Designing a nanobody against a death-on-curing family toxin

The target is a type II toxin-antitoxin system death-on-curing family toxin from Methanoregula sp.

Target sequence: MSDLSVERVVVIHNDIIEEYGGERGVRDLATIENLIYYRLDCKGTIFYKASIVLHSICTEHPFIDGNKRTAFVVADNLLKDGGYCIQTSNDEVVKFMLEVAQYTHTIASVEKWIKENAFLQTA

Starting nanobody, numbered sequentially along its chain: QVQLVESGGGLVQPGRSLRLSCAASGYILIFYRMAWYRQAPGKQRELVASITGNGNTKYADSVKGRFTISRDNGKNTVYLQMNSLKPEDTAVYYCNVGYFGYWGQGTQVTVSS

A model of the two together, with the target as the first chain:
Amino acid sequence: MSDLSVERVVVIHNDIIEEYGGERGVRDLATIENLIYYRLDCKGTIFYKASIVLHSICTEHPFIDGNKRTAFVVADNLLKDGGYCIQTSNDEVVKFMLEVAQYTHTIASVEKWIKENAFLQTA
Amino acid sequence: QVQLVESGGGLVQPGRSLRLSCAASGYILIFYRMAWYRQAPGKQRELVASITGNGNTKYADSVKGRFTISRDNGKNTVYLQMNSLKPEDTAVYYCNVGYFGYWGQGTQVTVSS
Repeated sequence: MSDLSVERVVVIHNDIIEEYGGERGVRDLATIENLIYYRLDCKGTIFYKASIVLHSICTEHPFIDGNKRTAFVVADNLLKDGGYCIQTSNDEVVKFMLEVAQYTHTIASVEKWIKENAFLQTA
Repeated sequence: QVQLVESGGGLVQPGRSLRLSCAASGYILIFYRMAWYRQAPGKQRELVASITGNGNTKYADSVKGRFTISRDNGKNTVYLQMNSLKPEDTAVYYCNVGYFGYWGQGTQVTVSS
């Protein structure tokens, strides 16, 4: 969980752009640094931390392109590190991410959605 | 449950075909690149094919034209159609999800007379 770093987020972005296209680059490094060093340095569940990551990257656009996909992948990494996986349809996730990108969700509503769709990984 | 499960391997004669499957639980495949790797005895694991969430594919030169990677996002499954199999294709084949280094258990493919 605490292994998320600025470098890991940027690597994920670079890989996403390499594979899916778009313009590579960090538009606002300070947003990523603030997310990693300050906003995630808090007491809270993995669901709360994943909601901060997803909402921040998706709505604050720290990258030139690929913010929606990067937001999801980084948040999903945190959930999996915490022992959870998302169990819902691809269509539902795409719909949700579009809603977040259109500023229709708060961190609280993102957290609620995550709790409703993330389940403990079974052995 | 976060798992990658390969299936479809076996023993086949040269020139025959096999179709490998990788079922990916716990992933939203549209957001992830999937890949097939293989490892022959005494060799390092090598990339065979990859497919992005939106369907862009890449192939190793040694399999280009003979192997086809595809995905079914509705079933959270990735396939490797292996045609015109050769003895040098003998290996354990592994499914991989990009960004995490997660690997399946592998499925053995043996091409022998």

All structures and effects on binding here are a model's predictions, not measurements.

1. Problem: Are F to D at position 31 and Y to F at position 102 predicted to harm or help the complex? Solution: Very harmful, so the starting nanobody remains the incumbent, the best design so far. Binder F31, in CDR1, packs against the target's R69, F72 and V93, while Y102, in CDR3, only grazes target D81. The new design cannot be placed with confidence. Putting a charge on a largely hydrophobic patch is the likelier cause, though the swaps are not separated.

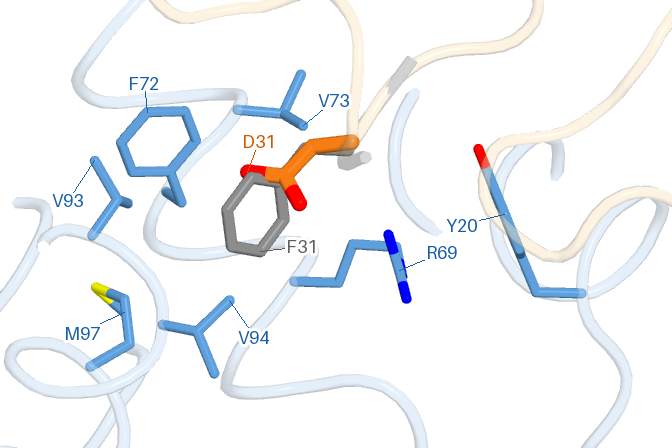
F to D at position 31, laid onto the incumbent's pose near target R69, F72 and V93, with the old side chain gray, the new one orange and target residues blue. Throughout, dashed lines are the polar contacts of just the one model drawn; the text counts only contacts that most of the models share.

2. Problem: Is N to T at position 54 likely to gain or lose affinity? Solution: Likely to lose it, and the incumbent stays. Binder N54, in CDR2, rests against the target's Y20, and with threonine the pose becomes uncertain. Both side chains are small and polar, but threonine branches close to the backbone, which may not suit this loop.

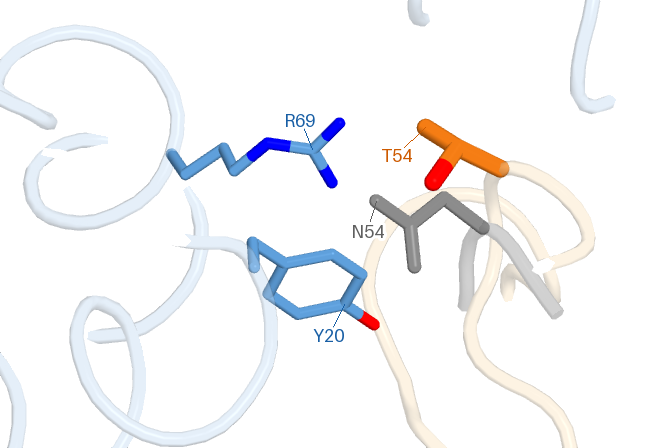
N to T at position 54, with target Y20 and R69.

3. Problem: What happens to predicted affinity with G to A at position 53 and F to W at position 100? Solution: It falls, and neither swap is kept. Binder G53, in CDR2, hydrogen bonds through its backbone to target Y20, and F100, in CDR3, lies against target N77. No reliable pose emerges. Both swaps add bulk, so either might crowd the interface.

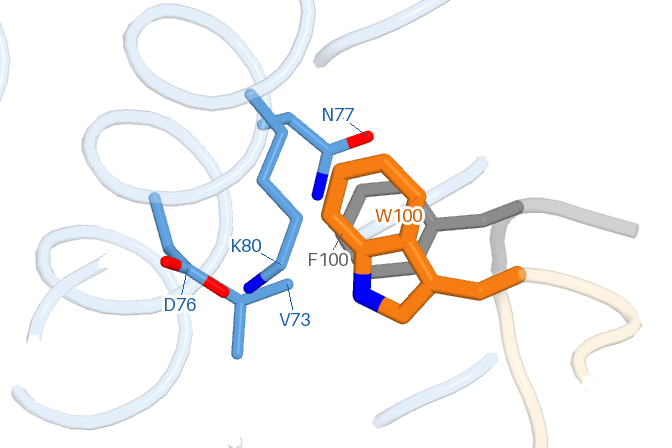
F to W at position 100, with target V73, D76, N77 and K80.

4. Problem: Should we prioritize a design with G to P at position 26, F to Y at position 31 and Y to G at position 102? Solution: No; predicted binding falls, and the incumbent stands. Binder G26, in CDR1, makes a backbone hydrogen bond to target K80, F31 sits on the hydrophobic patch, and Y102 hardly meets the target. The design's placement is doubtful. A hydroxyl may be unwelcome on that patch, but three simultaneous swaps leave the cause open.

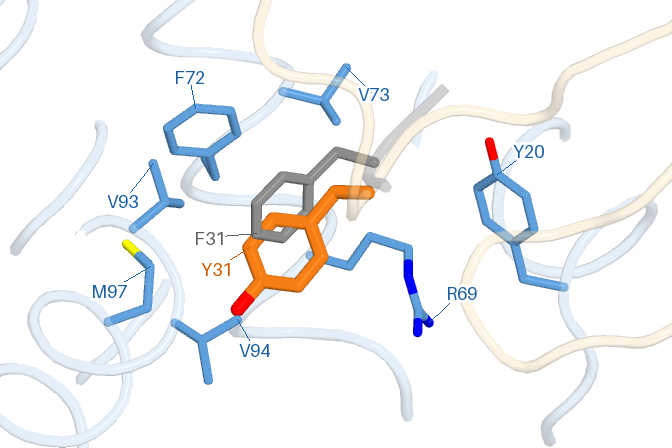
F to Y at position 31, with target Y20, R69, F72 and V93.

5. Problem: Would a design with G to D at position 26, Y to Q at position 32 and F to L at position 100 bind more weakly or more strongly? Solution: More weakly, the model predicts, so all three are dropped. Binder Y32, in CDR1, packs against target V73 and hydrogen bonds to D76, while G26 and F100 meet target K80 and N77. No dependable pose is found. Removing two aromatic rings may cost too much packing surface, though the new charge could also matter.

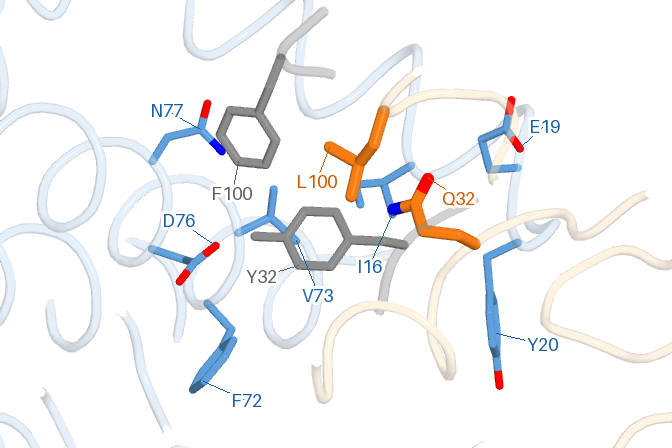
Y to Q at position 32 and F to L at position 100, with target V73, D76 and N77.

6. Problem: Is F to W at position 31 predicted to be favourable or unfavourable for binding? Solution: Unfavourable, and the incumbent holds. With tryptophan in place of the phenyl ring against target R69, F72 and V93, the model cannot settle on a pose. This swap stands alone, so aromatic character is apparently not enough: the site seems to need phenylalanine's size and shape.

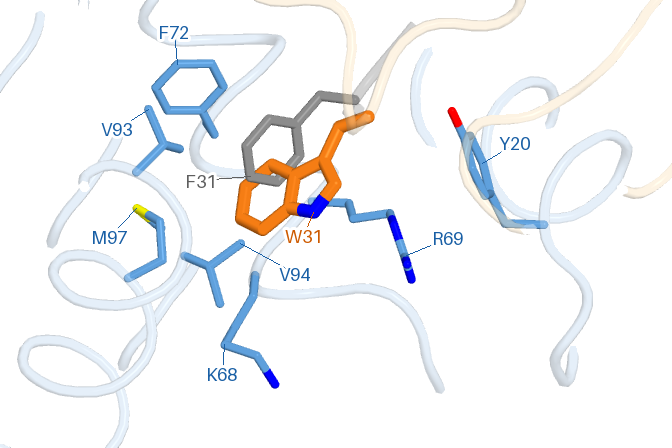
F to W at position 31, with target R69, F72, V93 and V94.

7. Problem: Is Y to F at position 32 expected to harm or help the complex? Solution: Helpful, and this design becomes the incumbent. Binder Y32 packs against target V73 and hydrogen bonds to D76; F32 instead packs against target I16 and E19, and the pose shifts. Binder Y27 now packs against and hydrogen bonds to D76, and R33 gains a hydrogen bond to the backbone of target E18. Binder V2 loses its packing on target Q121, G26 its bond to K80, and I28 its packing on N90. Removing the hydroxyl plausibly frees the ring for a more hydrophobic seat while a neighbour satisfies D76.

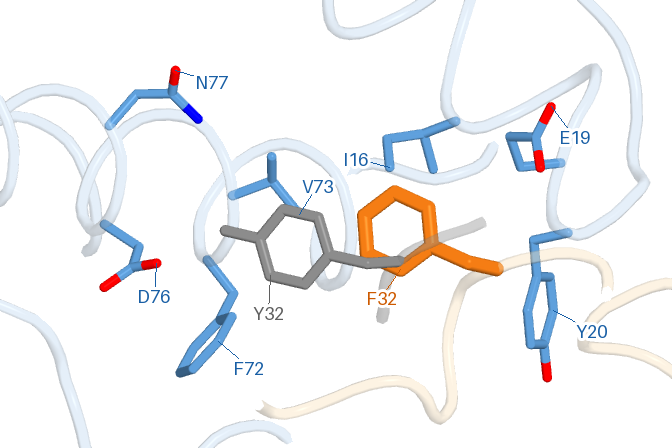
Y to F at position 32, with target I16, E19, V73 and D76.

8. Problem: Is a design with I to P at position 30, G to L at position 53 and N to T at position 54 likely to gain or lose affinity? Solution: Likely to lose a great deal, so the incumbent stays. Binder I30, in CDR1, packs against target N90. In the shifted pose, G53 and N54 hydrogen bond backbone to backbone with target E19 and Y20. None of this is reproduced with confidence. Threonine has already cost predicted affinity alone, and leucine may further disturb the close approach.

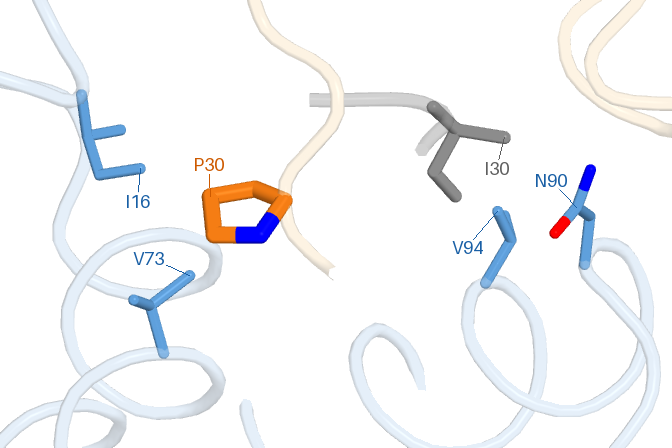
I to P at position 30, laid onto the incumbent's pose near target N90 and V94.

9. Problem: What happens to predicted affinity with Y to D at position 27 and R to N at position 33? Solution: It falls sharply, and both CDR1 swaps are discarded. Binder Y27 hydrogen bonds to target D76 and K80, while R33 forms salt bridges and backbone hydrogen bonds with target E18 and E19. The design has no trustworthy pose. Aspartate would face a like charge at D76, and asparagine lacks arginine's reach and charge, so either could be responsible.

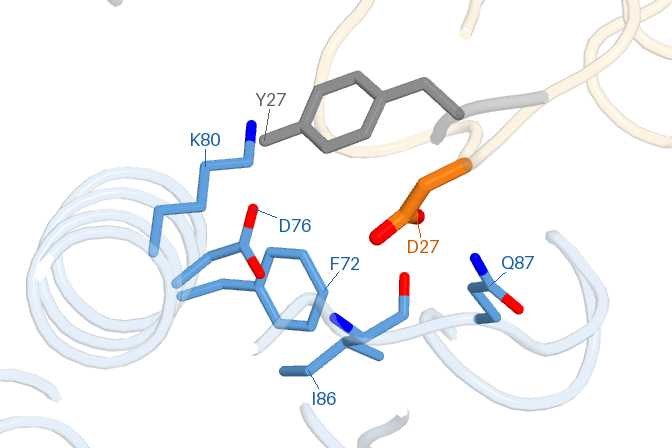
Y to D at position 27, laid onto the incumbent's pose near target D76 and K80.

10. Problem: Should we prioritize F to P at position 31 with R to S at position 33? Solution: No; predicted binding drops steeply, and the incumbent remains. Binder F31 now packs against target R69, F72 and V73, and R33 pairs with the two target glutamates. The model cannot place the design reliably. Losing a large hydrophobic contact and a charged one together probably leaves CDR1 with little to hold.

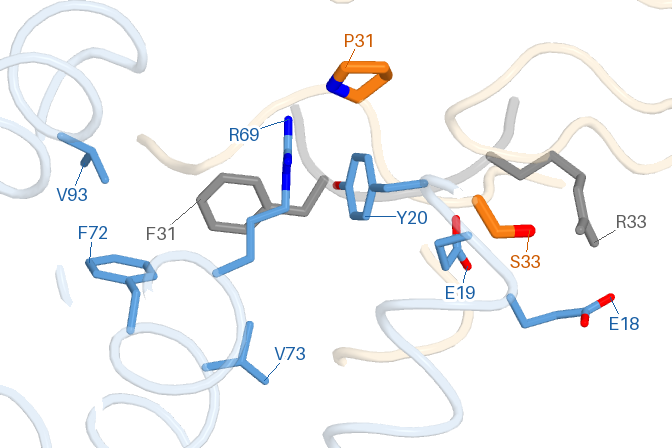
F to P at position 31 and R to S at position 33, with target E18, E19, R69, F72 and V73.

11. Problem: Would G to F at position 53 bind more weakly or more strongly than the incumbent? Solution: Much more weakly, by prediction, and it is not kept. Binder G53 hydrogen bonds to the backbone of target E19, and phenylalanine here leaves the pose unresolved. This lone swap suggests that the loop needs glycine's lack of a side chain, or its backbone freedom, which also fits the designs carrying alanine and leucine.

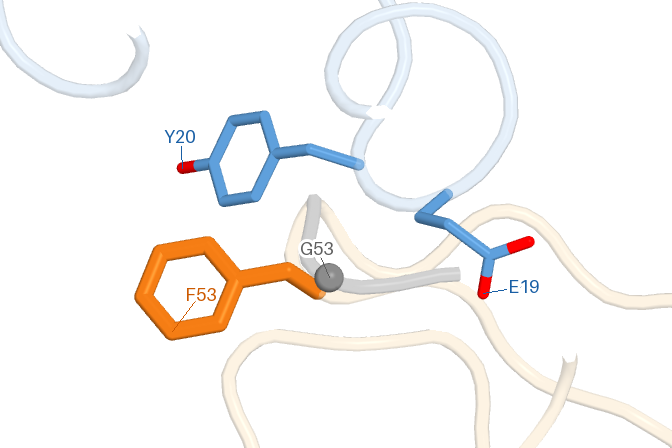
G to F at position 53, laid onto the incumbent's pose near target E19 and Y20.

12. Problem: Are I to P at position 28 and I to G at position 30 predicted to be favourable or unfavourable? Solution: Favourable, and both CDR1 swaps enter the incumbent. Binder I28 packs against target F72 and V93, whereas P28 packs against N90 and V93. At position 30, packing on N90 gives way to a backbone hydrogen bond. Binder L29 gains a backbone bond to N90 too, and F31 adds packing on target Y20 and V93. A rigid proline and a flexible glycine may together turn the loop's backbone toward N90, though neither can be credited alone.

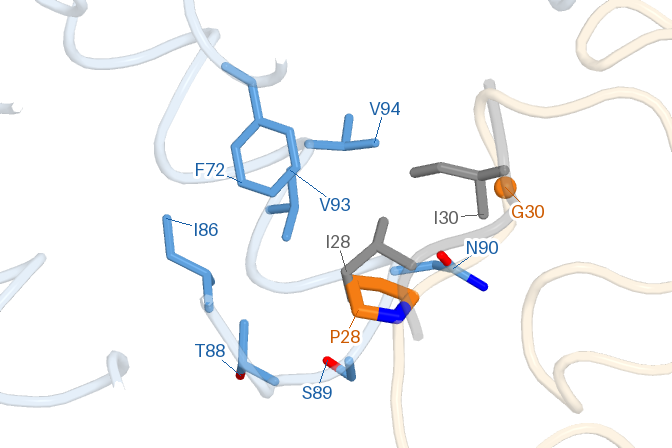
I to P at position 28 and I to G at position 30, with target F72, N90 and V93.

13. Problem: Are G to P at position 26, L to F at position 29 and Y to F at position 99 expected to harm or help the complex? Solution: Helpful, and all three are carried forward. Binder G26 only brushes Q87, in a target loop, while P26 packs against it. F29 keeps the backbone bond to target N90, so its contacts reveal no advantage. In CDR3, F99 retains the packing on target D15 and E19 and adds V73. Extra nonpolar contact may explain the gain, but the shares are unknown. Proline at 26 also appears in design 4, so its effect evidently depends on, or is outweighed by, its companions.

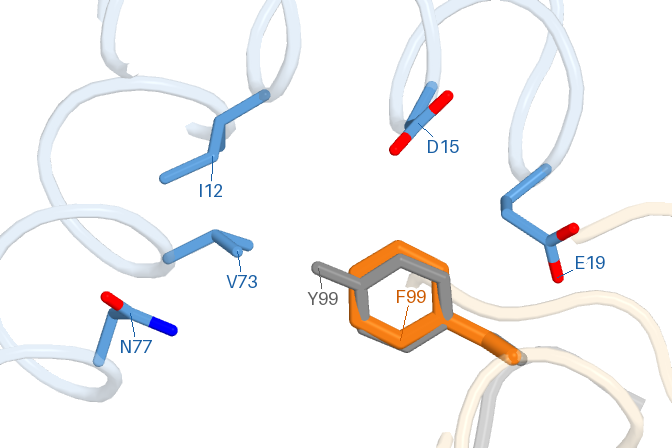
Y to F at position 99, with target D15, E19 and V73.

14. Problem: Is a design with F to L at position 32, G to A at position 53 and N to I at position 54 likely to gain or lose affinity? Solution: Likely to lose heavily, and the incumbent stands. Binder F32 packs against target I16, E19 and V73, G53 bonds to E19, and N54 bonds to and packs against Y20. No convincing pose survives. Leucine may underfill the ring's seat, while the CDR2 swaps add a methyl group and remove a polar amide where the backbones meet.

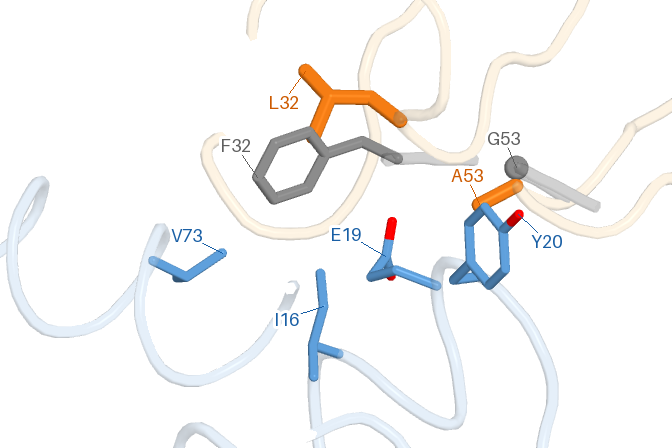
F to L at position 32 and G to A at position 53, laid onto the incumbent's pose near target I16, E19, Y20 and V73.

15. Problem: What happens to predicted affinity with F to Y at position 31 and R to K at position 33? Solution: It falls a long way, so neither is adopted. Binder F31 is surrounded by target Y20, R69, F72 and V93, and R33 hydrogen bonds to target E18 and E19. The pose becomes unreliable even though both swaps are conservative. The hydroxyl may not fit, or lysine may be unable to match arginine's hydrogen bonding.

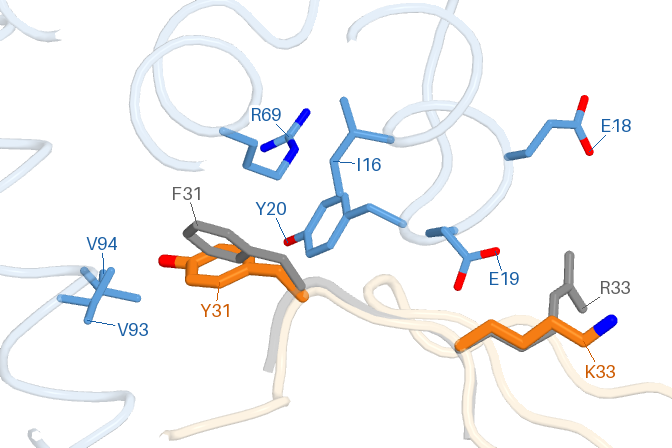
F to Y at position 31 and R to K at position 33, laid onto the incumbent's pose near target E18, E19, Y20, R69 and V93.

16. Problem: Should we prioritize F to L at position 29 with G to E at position 53? Solution: No; predicted binding is far weaker, and the incumbent stays. Binder F29 and G53 make backbone hydrogen bonds to target N90 and E19, and the design yields no credible pose. Leucine at 29 makes that same bond in design 12, so suspicion falls on glutamate, which brings bulk and negative charge beside target E18 and E19.

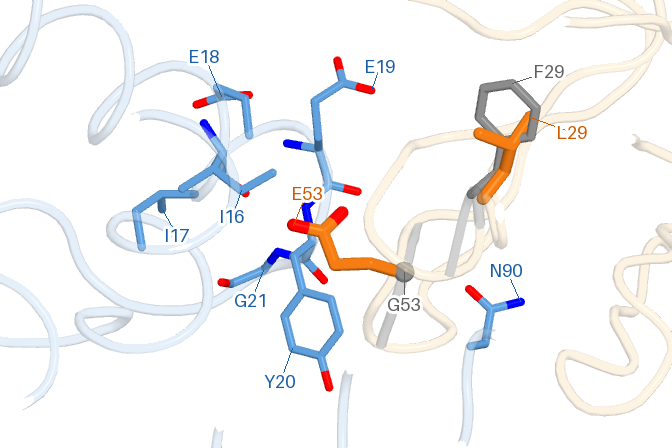
G to E at position 53 and F to L at position 29, laid onto the incumbent's pose near target E18, E19, Y20 and N90.

The best overall is design 13, which carries P26, P28, F29, G30, F32 and F99. It has a confidently modelled interface and is predicted to bind far better than the start.

Final sequence: QVQLVESGGGLVQPGRSLRLSCAASPYPFGFFRMAWYRQAPGKQRELVASITGNGNTKYADSVKGRFTISRDNGKNTVYLQMNSLKPEDTAVYYCNVGFFGYWGQGTQVTVSS

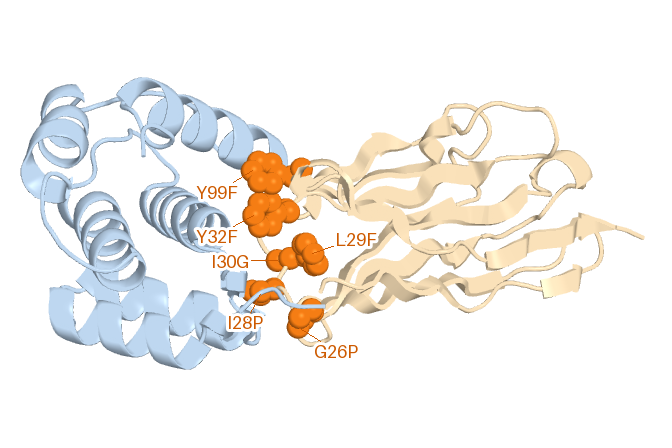
The whole final complex, with the target pale blue, the binder pale orange and the side chains that differ from the start as orange spheres.

The predictions favor a binder that lays phenyl rings on the target's helices: F31 against Y20, R69, F72 and V93, F32 against I16, E19 and V73, and F99 against D15, E19 and V73. Around these they favor polar partners, with binder Y27 for target D76 and binder R33 for target E18 and E19. They also favor close backbone approaches. Binder P28 and G30 accompany CDR1's hydrogen bonds to target N90, which framework N73 and N76 also reach, while binder T52, G53 and N54 hold CDR2 against target E19 and Y20.

The clearest things to avoid, each predicted to weaken binding as a lone swap, are tryptophan at 31, phenylalanine at 53 and threonine at 54, and tyrosine at 32 does less well than phenylalanine. Every design that replaces F31, R33, G53 or N54, or puts aspartate at 27, fares worse, though most of that evidence comes from combined swaps.